# An antibody Fv against a Sulfolobaceae lipoate-protein ligase

The starting design was an antibody Fv that sat mainly across the strands of a lipoate-protein ligase from Sulfolobaceae. All structures and effects described here were predicted by computation and assessed at the interface, not measured.

Target sequence: MDVFKVNLMLCEKVFRSKQGKTVILRVYFDGKIEKVEITGDFFADEKDLEMLEKYLRDLKIPKIEIIGFDPEEILEKIKDCL

Starting design: VH: QVQLQESGPGLVKPSETLSLTCTVSGFSISDDLVHWVRQAPGKGLEWLGVILSVENPNYNTPFTSRLTISVDTSKNQFSLKLSSVTAADTAVYYCARERDAILDHWGQGTLVTVSS VL: EIVLTQSPDFQSVTPKEKVTITCRASQSVGRVLHWYQQKPDQSPKLLIKVATTLESGIPSRFSGSGSGTDFTLTINSLEAEDAATYYCQQSYKEPITFGQGTKLEIK

Modelled complex:
């Protein structure tokens, strides 16, 4: 098996949501958004968070609710990385 | 340029209400947050609270019954009221701007002494 | 409440020496930890944000490292003007908390 190294550009945003929760956003690029990671002081069902992270690779917001932040806040911060 | 300045009486009698104003400029108070932090003489820094929006303050737990933080957007002013003060409330009071979870600009502070 | 414990509380230091100040959080704060310098009769001044990022206008002799619970502020070649009290501060979770402070004096 060949081992290869992938270098991704990283944009990290740390901010406080309008609901007062700390959100840590990491966006990984390789010509396009390859991965979005969202962590912080909020509650989210793991599957809902994974869905949001997937949709955000295409700058879309799924129909989900997350306690602690509005998904639109994440979209605005991702656009600051582009 | 971002500026914050605290103002209010320097002396307050025990059991009365401490009332301070923070006047801000150089940033939009609809976009950034303002925190209140105090420091007793010779001691460390103690977070009092933040105002998240015009009607949504968050307070540090020991102060929830005595502290009111508010904002007047037309005057670019933030206010702090602390009721039923004692000598333990003697401190320098600061307001500070938060952007992106960072308290990056602080006022000069104002000393409030609680004494009869 | 997340408790930040700094070490040392006090240090008397010779100019040009390297100084290391540590901050330990009682639980993980990720990288959402900041460092401030406070000189007598002045407000705190932001030095390092988000564990490692130097604030604009701060000399490059200052650096920060760490994540999770263990963080370090380093002054690589101490200047006389660096005599001050240093605080770590987390804004990962309310209530926002500060370390107890580390006072540096010049020998």
């Amino acid at each position: 098996m060949d081992v290869f190294k992938v270098n991704l550009m990283l944009c990290e945003k740390v901010f406080r949501s309008k609901q007062g929760k700390t959100v840590i956003l990491r966006v990984y690029f390789d010509g396009k958004i390859e991965k979005v990671e969202i962590t912080g002081d909020f509650f989210a069902d793991e599957k809902d968070l994974e869905m949001l992270e997937k949709y955000l690779r295409d700058l879309k917001i799924p129909k989900i609710e997350i306690i602690g932040f509005d998904p639109e806040e994440i979209l605005e911060k991702i656009k600051d990385c582009l | 340029q971002v500026q914050l300045q605290e103002s209010g009486p320097g002396l307050v009698k025990p059991s009365e209400t401490l009332s301070l104003t923070c006047t801000v400029s150089g940033f939009s108070i609809s976009d950034d947050l303002v925190h209140w932090v105090r420091q007793a003489p010779g001691k460390g820094l103690e977070w009092l609270g933040v105002i998240l929006s015009v009607e949504n303050p968050n307070y540090n737990t020991p102060f929830t019954s005595r502290l009111t933080i508010s904002v007047d957007t037309s005057k670019n002013q933030f206010s702090l009221k602390l009721s039923s003060v004692t000598a333990a409330d003697t401190a320098v009071y600061y307001c500070a701007r938060e952007r992106d979870a960072i308290l990056d600009h602080w006022g000069q502070g104002t000393l409030v002494t609680v004494s009869s | 409440e997340i408790v930040l414990t700094q070490s040392p509380d006090f240090q008397s230091v010779t100019p040009k020496e390297k100084v290391t100040i540590t901050c330990r959080a009682s639980q993980s704060v990720g990288r959402v930890l900041h460092w401030y310098q406070q000189k007598p009769d002045q407000s705190p001044k932001l030095l390092i944000k988000v564990a490692t990022t130097l604030e604009s206008g701060i000399p490059s002799r200052f650096s920060g490292s760490g994540s999770g619970t263990d963080f370090t502020l380093t002054i690589n070649s101490l200047e006389a003007e660096d005599a001050a009290t240093y605080y770590c501060q987390q804004s990962y979770k309310e209530p926002i908390t500060f370390g107890q402070g580390t006072k540096l004096e010049i020998k």

Numbering is sequential along each chain and follows no antibody scheme. Binder residues are marked VH or VL, and unmarked residues belong to the target.

In CDR-H3, VH Glu98 lay against target Arg16 and formed a salt bridge with it. VH Asp100 paired with Lys77 on a target helix and, along with VH Ala101, rested on Phe15. VH Leu52 in CDR-H2 covered Gly20.

In CDR-L1, VL Arg31 paired with Glu12 but stood near the positive charge of Arg26, while VL Val32 fitted against Val14, Thr22 and Ile24. In CDR-L3, VL Ser91 and VL Tyr92 made backbone hydrogen bonds to Thr22. The tyrosine also leaned on Ile24, Gly40 and Asp41 and hydrogen-bonded to the Gly40 backbone, and VL Lys93 lay against Asp41.

## The CDR-H3 and CDR-L3 loops

The mutant VH Glu98Gln/Asp100Ile was predicted to diminish binding greatly relative to the starting design. Glutamine keeps the shape of glutamate but lacks the charge that attracted Arg16, and isoleucine cannot pair with Lys77. The Fv could not be placed reliably on the target, so lost charge pairing was an inference from the old contacts.

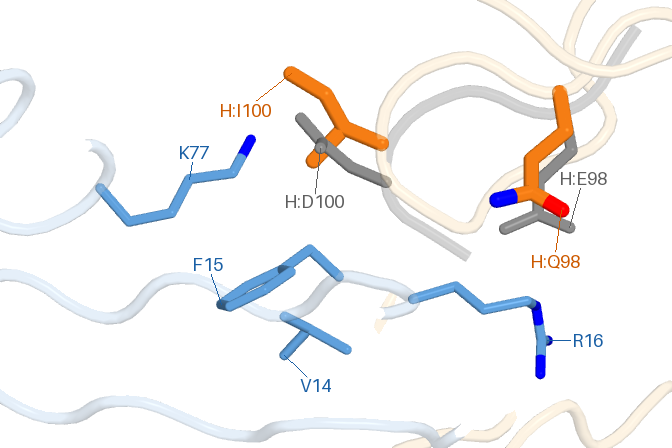
VH Glu98Gln/Asp100Ile is laid onto the earlier pose, with old side chains gray, new ones orange and target Val14, Phe15, Arg16 and Lys77 blue. Here and below, any dashes link polar atoms that lie close in one sampled model; some don't hold up in repeat predictions, and the text doesn't count them.

VL Ser91Asn, in CDR-L3, diminished predicted binding. Serine had bonded to Thr22 through its backbone, which asparagine could in principle also do, so that contact did not explain the result. The larger amide may have crowded the loop, although there was no dependable pose to confirm this.

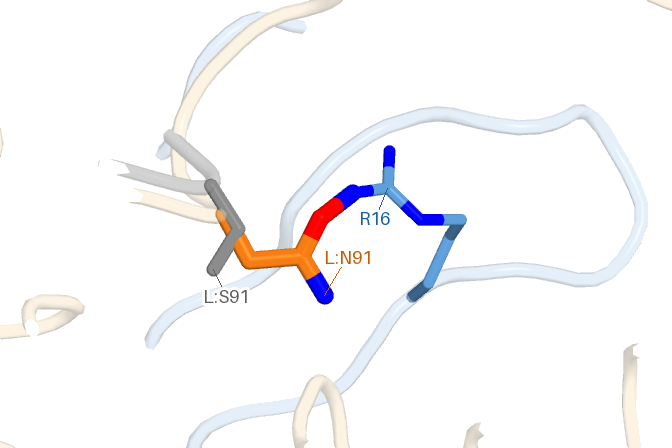
VL Ser91Asn is shown with target Arg16.

Made alone, VH Asp100Ile was predicted to diminish binding sharply. No trustworthy pose emerged even with VH Glu98 intact. Isoleucine might seem a fair partner for the Phe15 ring, but it gives up the charge facing Lys77 and branches close to the backbone. Either feature could have unsettled CDR-H3.

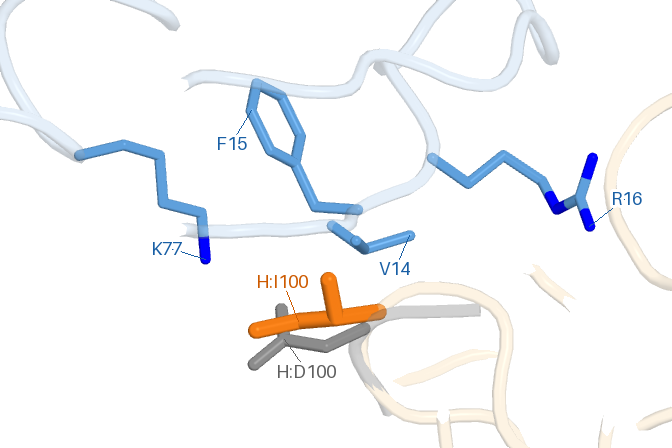
VH Asp100Ile is overlaid on the earlier pose beside target Val14, Phe15, Arg16 and Lys77.

Predicted binding also fell steeply with VH Ala101Glu/VL Tyr92Thr. A small methyl group beside Phe15 became a long acid, and the ring that had spanned Ile24, Gly40 and Asp41 became a short polar side chain. The placement of this mutant was uncertain, and the loss could not be divided between its replacements.

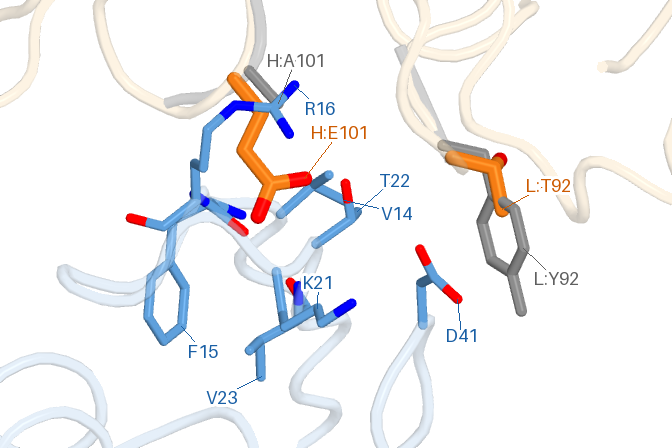
VH Ala101Glu/VL Tyr92Thr is laid onto the earlier pose among target Val14, Phe15, Arg16, Lys21, Thr22, Val23 and Asp41.

## Around target Glu12, Gly20 and Gly40

VH Leu52Asn/VL Arg31Lys was predicted to diminish binding. Asparagine put a polar amide where leucine had covered Gly20. Lysine kept a positive charge for Glu12, but it has less reach and fewer hydrogen-bonding options than arginine. Without a reliable model of the complex, either replacement could have been responsible, and the starting design remained the best design so far.

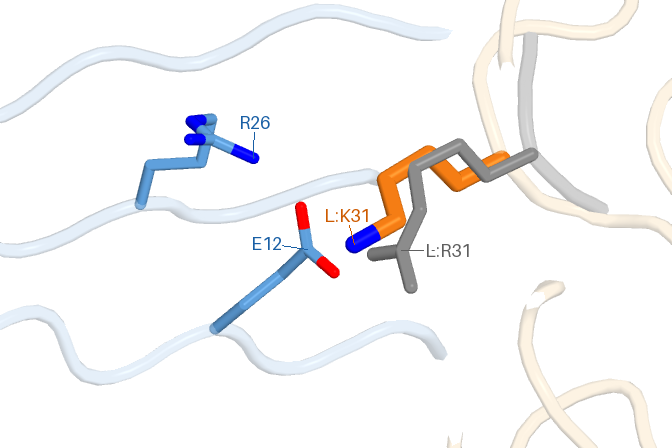
VL Arg31Lys is shown with target Glu12 and Arg26.

VL Arg31Asn/Tyr92Leu was predicted to boost binding. Asparagine exchanged the salt bridge to Glu12 for a hydrogen bond and removed the positive charge near Arg26. Leucine kept the backbone bond to Thr22 and settled against Thr22 and Gly40, giving up the tyrosine's contacts with Ile24 and Asp41 and its hydrogen bond to Gly40. Elsewhere, VH Glu98 lost its close packing against Arg16 but kept the salt bridge.

Reduced repulsion or a better fit of the smaller side chain could have explained the gain, and this mutant did not distinguish them. Both replacements were carried forward in the best design so far.

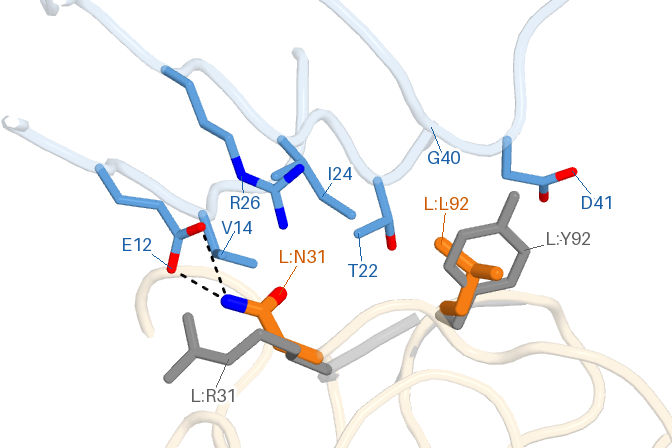
VL Arg31Asn/Tyr92Leu is shown with target Glu12, Val14, Thr22, Ile24, Arg26, Gly40 and Asp41.

## CDR-H3 and its neighbouring loops

Against this new background, VH Asp100His/VL Glu94Leu greatly diminished predicted binding. In the best design so far, VH Asp100 met Phe15 and Lys77, and VL Glu94 in CDR-L3 formed a salt bridge with Arg16. Each replacement removed an acid facing a basic target residue. That was a plausible cause, though the mutant gave no settled pose in which to check it.

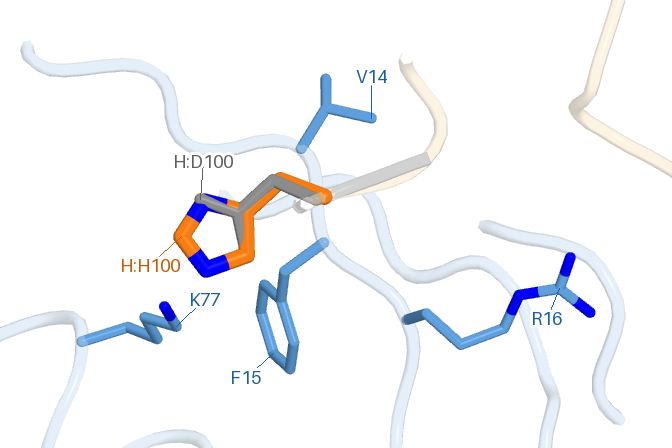
VH Asp100His is superimposed on the earlier pose near target Val14, Phe15, Arg16 and Lys77.

For VH Glu55Gly/Ile102Thr, the prediction was a large drop in binding. Neither original residue, in CDR-H2 and CDR-H3 respectively, had touched the target consistently, and the mutant could not be positioned with confidence, so contacts offered no explanation. Glycine adds flexibility and threonine offers less hydrophobic bulk than isoleucine, so the loops may have lost internal support.

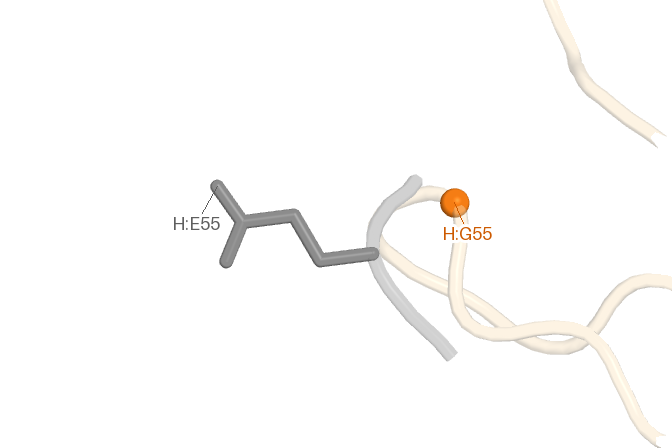
VH Glu55Gly is laid onto the earlier pose, with no target residue near enough to be drawn.

VH Ala101Glu, now by itself, was predicted to diminish binding severely. In the best design so far, the alanine only grazed Val14 and Thr22. The mutant's pose was unresolved, but a long, charged side chain probably fitted poorly so near the target strand. A residue that makes little contact may still need to be small.

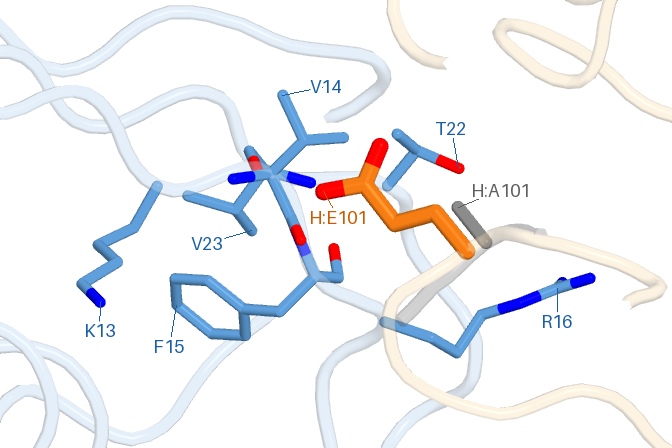
VH Ala101Glu is overlaid on the earlier pose with target Lys13, Val14, Phe15, Arg16, Thr22 and Val23.

With VH Glu98Gln/Asp100His, computed binding was again much diminished. The replacements took away the CDR-H3 charges that had paired with Arg16 and Lys77, and no reliable complex was obtained. Glutamine and histidine can both form hydrogen bonds, which suggested that polarity alone could not stand in for this pair of acids.

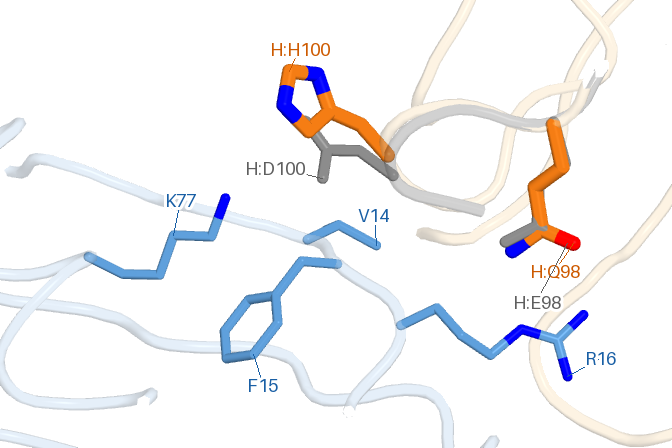
VH Glu98Gln/Asp100His is placed on the earlier pose beside target Val14, Phe15, Arg16 and Lys77.

Combining replacements in the two chains, VH Asp100Ile/VL Asn31Met was predicted to diminish binding greatly. Hydrophobic side chains took the place of the polar partners of Lys77 and Glu12, and the binding mode was left uncertain. VH Asp100Ile had been very costly alone in the starting design, so it could have accounted for much of this loss.

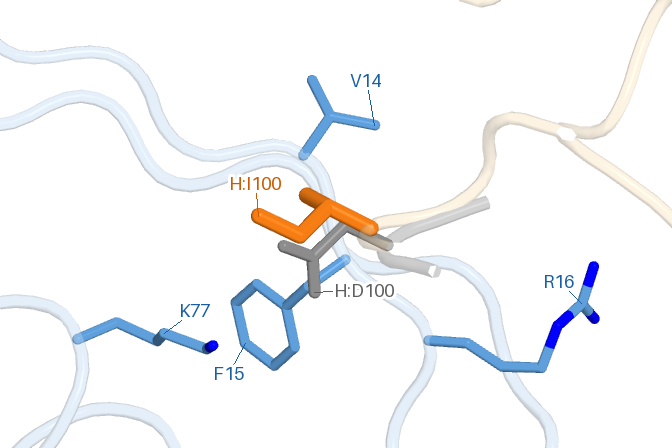
VH Asp100Ile is shown with target Val14, Phe15, Arg16 and Lys77.

## The VL loops over the target strands

On its own, VL Asn31Met diminished predicted binding. The hydrogen bond to Glu12 disappeared, and methionine merely brushed Glu12 and Arg26. This charged patch apparently offered a nonpolar side chain too little packing to repay the lost bond.

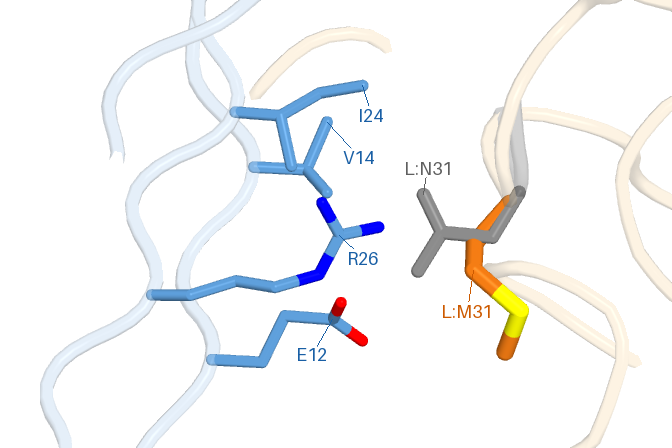
VL Asn31Met is shown with target Glu12, Val14, Ile24 and Arg26.

At the adjacent CDR-L1 position, VL Gly30Asp was predicted to boost binding greatly. Glycine had made no lasting contact with the target. Aspartate formed a salt bridge with Arg26, hydrogen-bonded to Thr39 and rested against Ile24, while VL Leu92 lost its packing against Thr22. The gain most likely came from giving Arg26 an oppositely charged partner at a previously unused position. The replacement was kept in the best design so far.

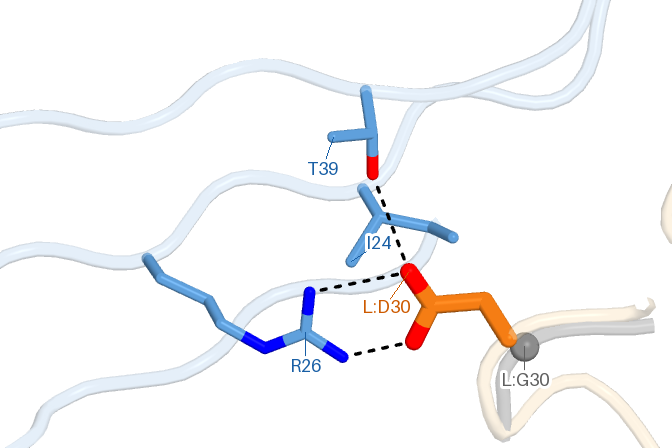
VL Gly30Asp is shown with target Ile24, Arg26 and Thr39.

Restoring the starting residue with VL Leu92Tyr diminished predicted binding. Tyrosine kept the backbone bond to Thr22 and regained its contact with Ile24 and its hydrogen bond to the Gly40 backbone. Further away, VH Glu98 packed against Arg16 again and VH Asp100 recovered a salt bridge to Lys77 that the best design so far lacked, but VL Glu94 lost its bridge to Arg16.

The added contacts therefore did not explain the outcome. The bulkier ring may have shifted CDR-L3 unfavorably. Leucine was preferred in this background and stayed.

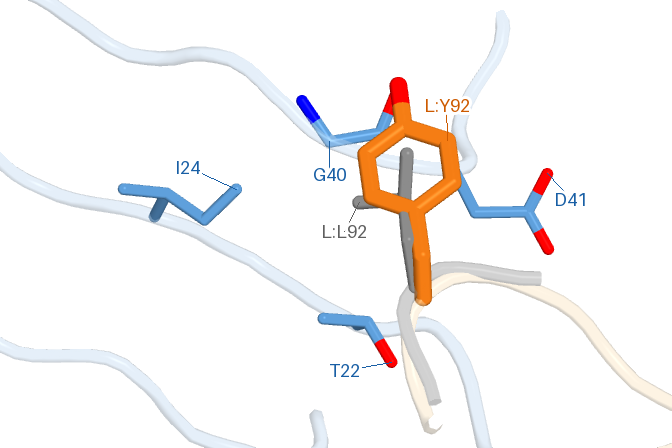
VL Leu92Tyr is shown with target Thr22, Ile24, Gly40 and Asp41.

## Around target Arg16 and Glu12

In CDR-H2, VH Leu52Tyr was predicted to diminish binding. The ring still covered Gly20 and also reached Arg16, and VL Leu92 regained its packing against Thr22. However, VH Leu33 in CDR-H1 lost the contact it had been making with Arg16. Tyrosine may simply have displaced a better partner for that arginine.

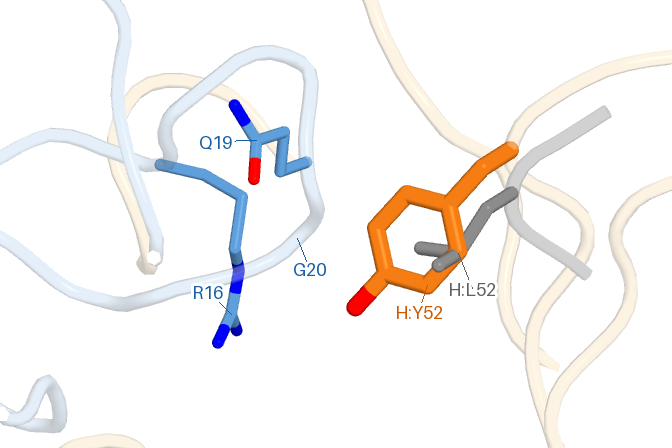
VH Leu52Tyr is shown with target Arg16, Gln19 and Gly20.

VH Glu98Asp/Asp100Phe brought a large fall in predicted binding. The shorter acid still paired with Arg16, but phenylalanine only skimmed Val14 and Phe15, whereas aspartate had sat firmly against Phe15. VH Ala101 came into contact with Arg16, VL Glu94 lost its bridge to that residue, and VL Asp30 lost its hydrogen bond to Thr39. These scattered changes suggested a shift in how the Fv sat, which could not be assigned to either replacement alone.

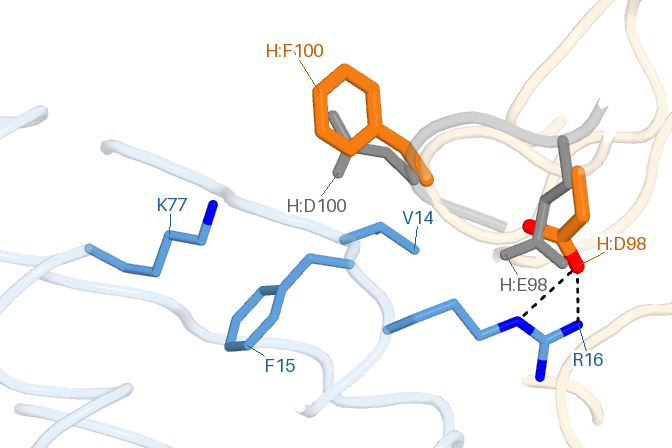
VH Glu98Asp/Asp100Phe is shown with target Val14, Phe15, Arg16 and Lys77.

VL Asn31Arg, a return to the starting residue, was predicted to boost binding. Arginine lay along Glu12 and formed a salt bridge in place of the asparagine's hydrogen bond. It again came close to the like charge of Arg26, and VL Asp30 lost its bond to Thr39. With that aspartate now paired to Arg26, the repulsion was plausibly easier to tolerate. The replacement was carried forward.

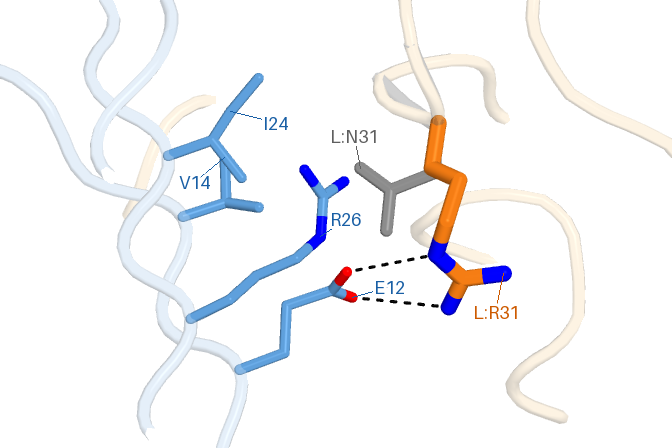
VL Asn31Arg is shown with target Glu12, Val14, Ile24 and Arg26.

## The whole interface

That mutant was the best design overall, with a confidently modelled interface and much better predicted binding than the start. It differed from the starting design only by VL Gly30Asp/Tyr92Leu.

Final design: VH: QVQLQESGPGLVKPSETLSLTCTVSGFSISDDLVHWVRQAPGKGLEWLGVILSVENPNYNTPFTSRLTISVDTSKNQFSLKLSSVTAADTAVYYCARERDAILDHWGQGTLVTVSS VL: EIVLTQSPDFQSVTPKEKVTITCRASQSVDRVLHWYQQKPDQSPKLLIKVATTLESGIPSRFSGSGSGTDFTLTINSLEAEDAATYYCQQSLKEPITFGQGTKLEIK

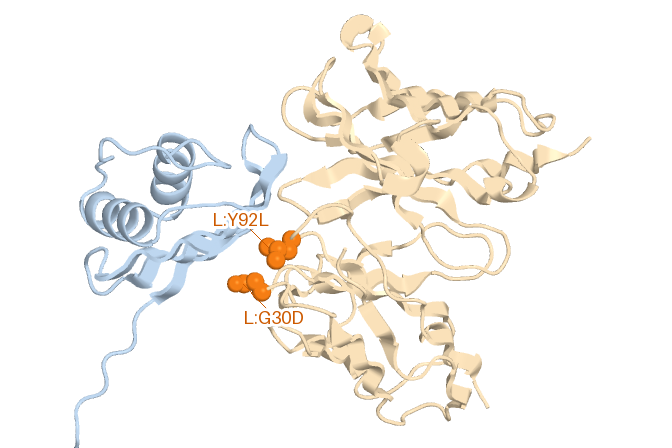
The final complex is shown with the target pale blue, the binder pale orange and the VL Gly30Asp/Tyr92Leu side chains as orange spheres.

The predictions favored a binder that matched the target's charges around a compact nonpolar patch. Acids suited VL Asp30 opposite Arg26, VH Glu98 and VL Glu94 opposite Arg16, and VH Asp100 beside Phe15 and Lys77. Target Glu12 was best served by a hydrogen-bond donor, preferably VL Arg31 once VL Asp30 was present.

Packing came from medium-sized aliphatic side chains: VL Val32 over Val14, Thr22 and Ile24, VL Leu92 on Gly40, VH Leu52 on Gly20 and VH Leu33 on Arg16. CDR-L3 added backbone bonds from VL Ser91 and VL Leu92 to Thr22, and VL Lys93 lay against Asp41. VL Val32, VL Lys93 and VH Leu33 were never varied, so their roles rested on modelled contacts alone.

The predictions disfavored every mutant that replaced VH Asp100, as well as glutamate in place of VH Ala101, asparagine in place of VL Ser91, methionine facing Glu12, and tyrosine in place of VH Leu52 or VL Leu92. They also favored leaving the VH Glu55 and VH Ile102 pair intact, even though neither held a steady contact with the target.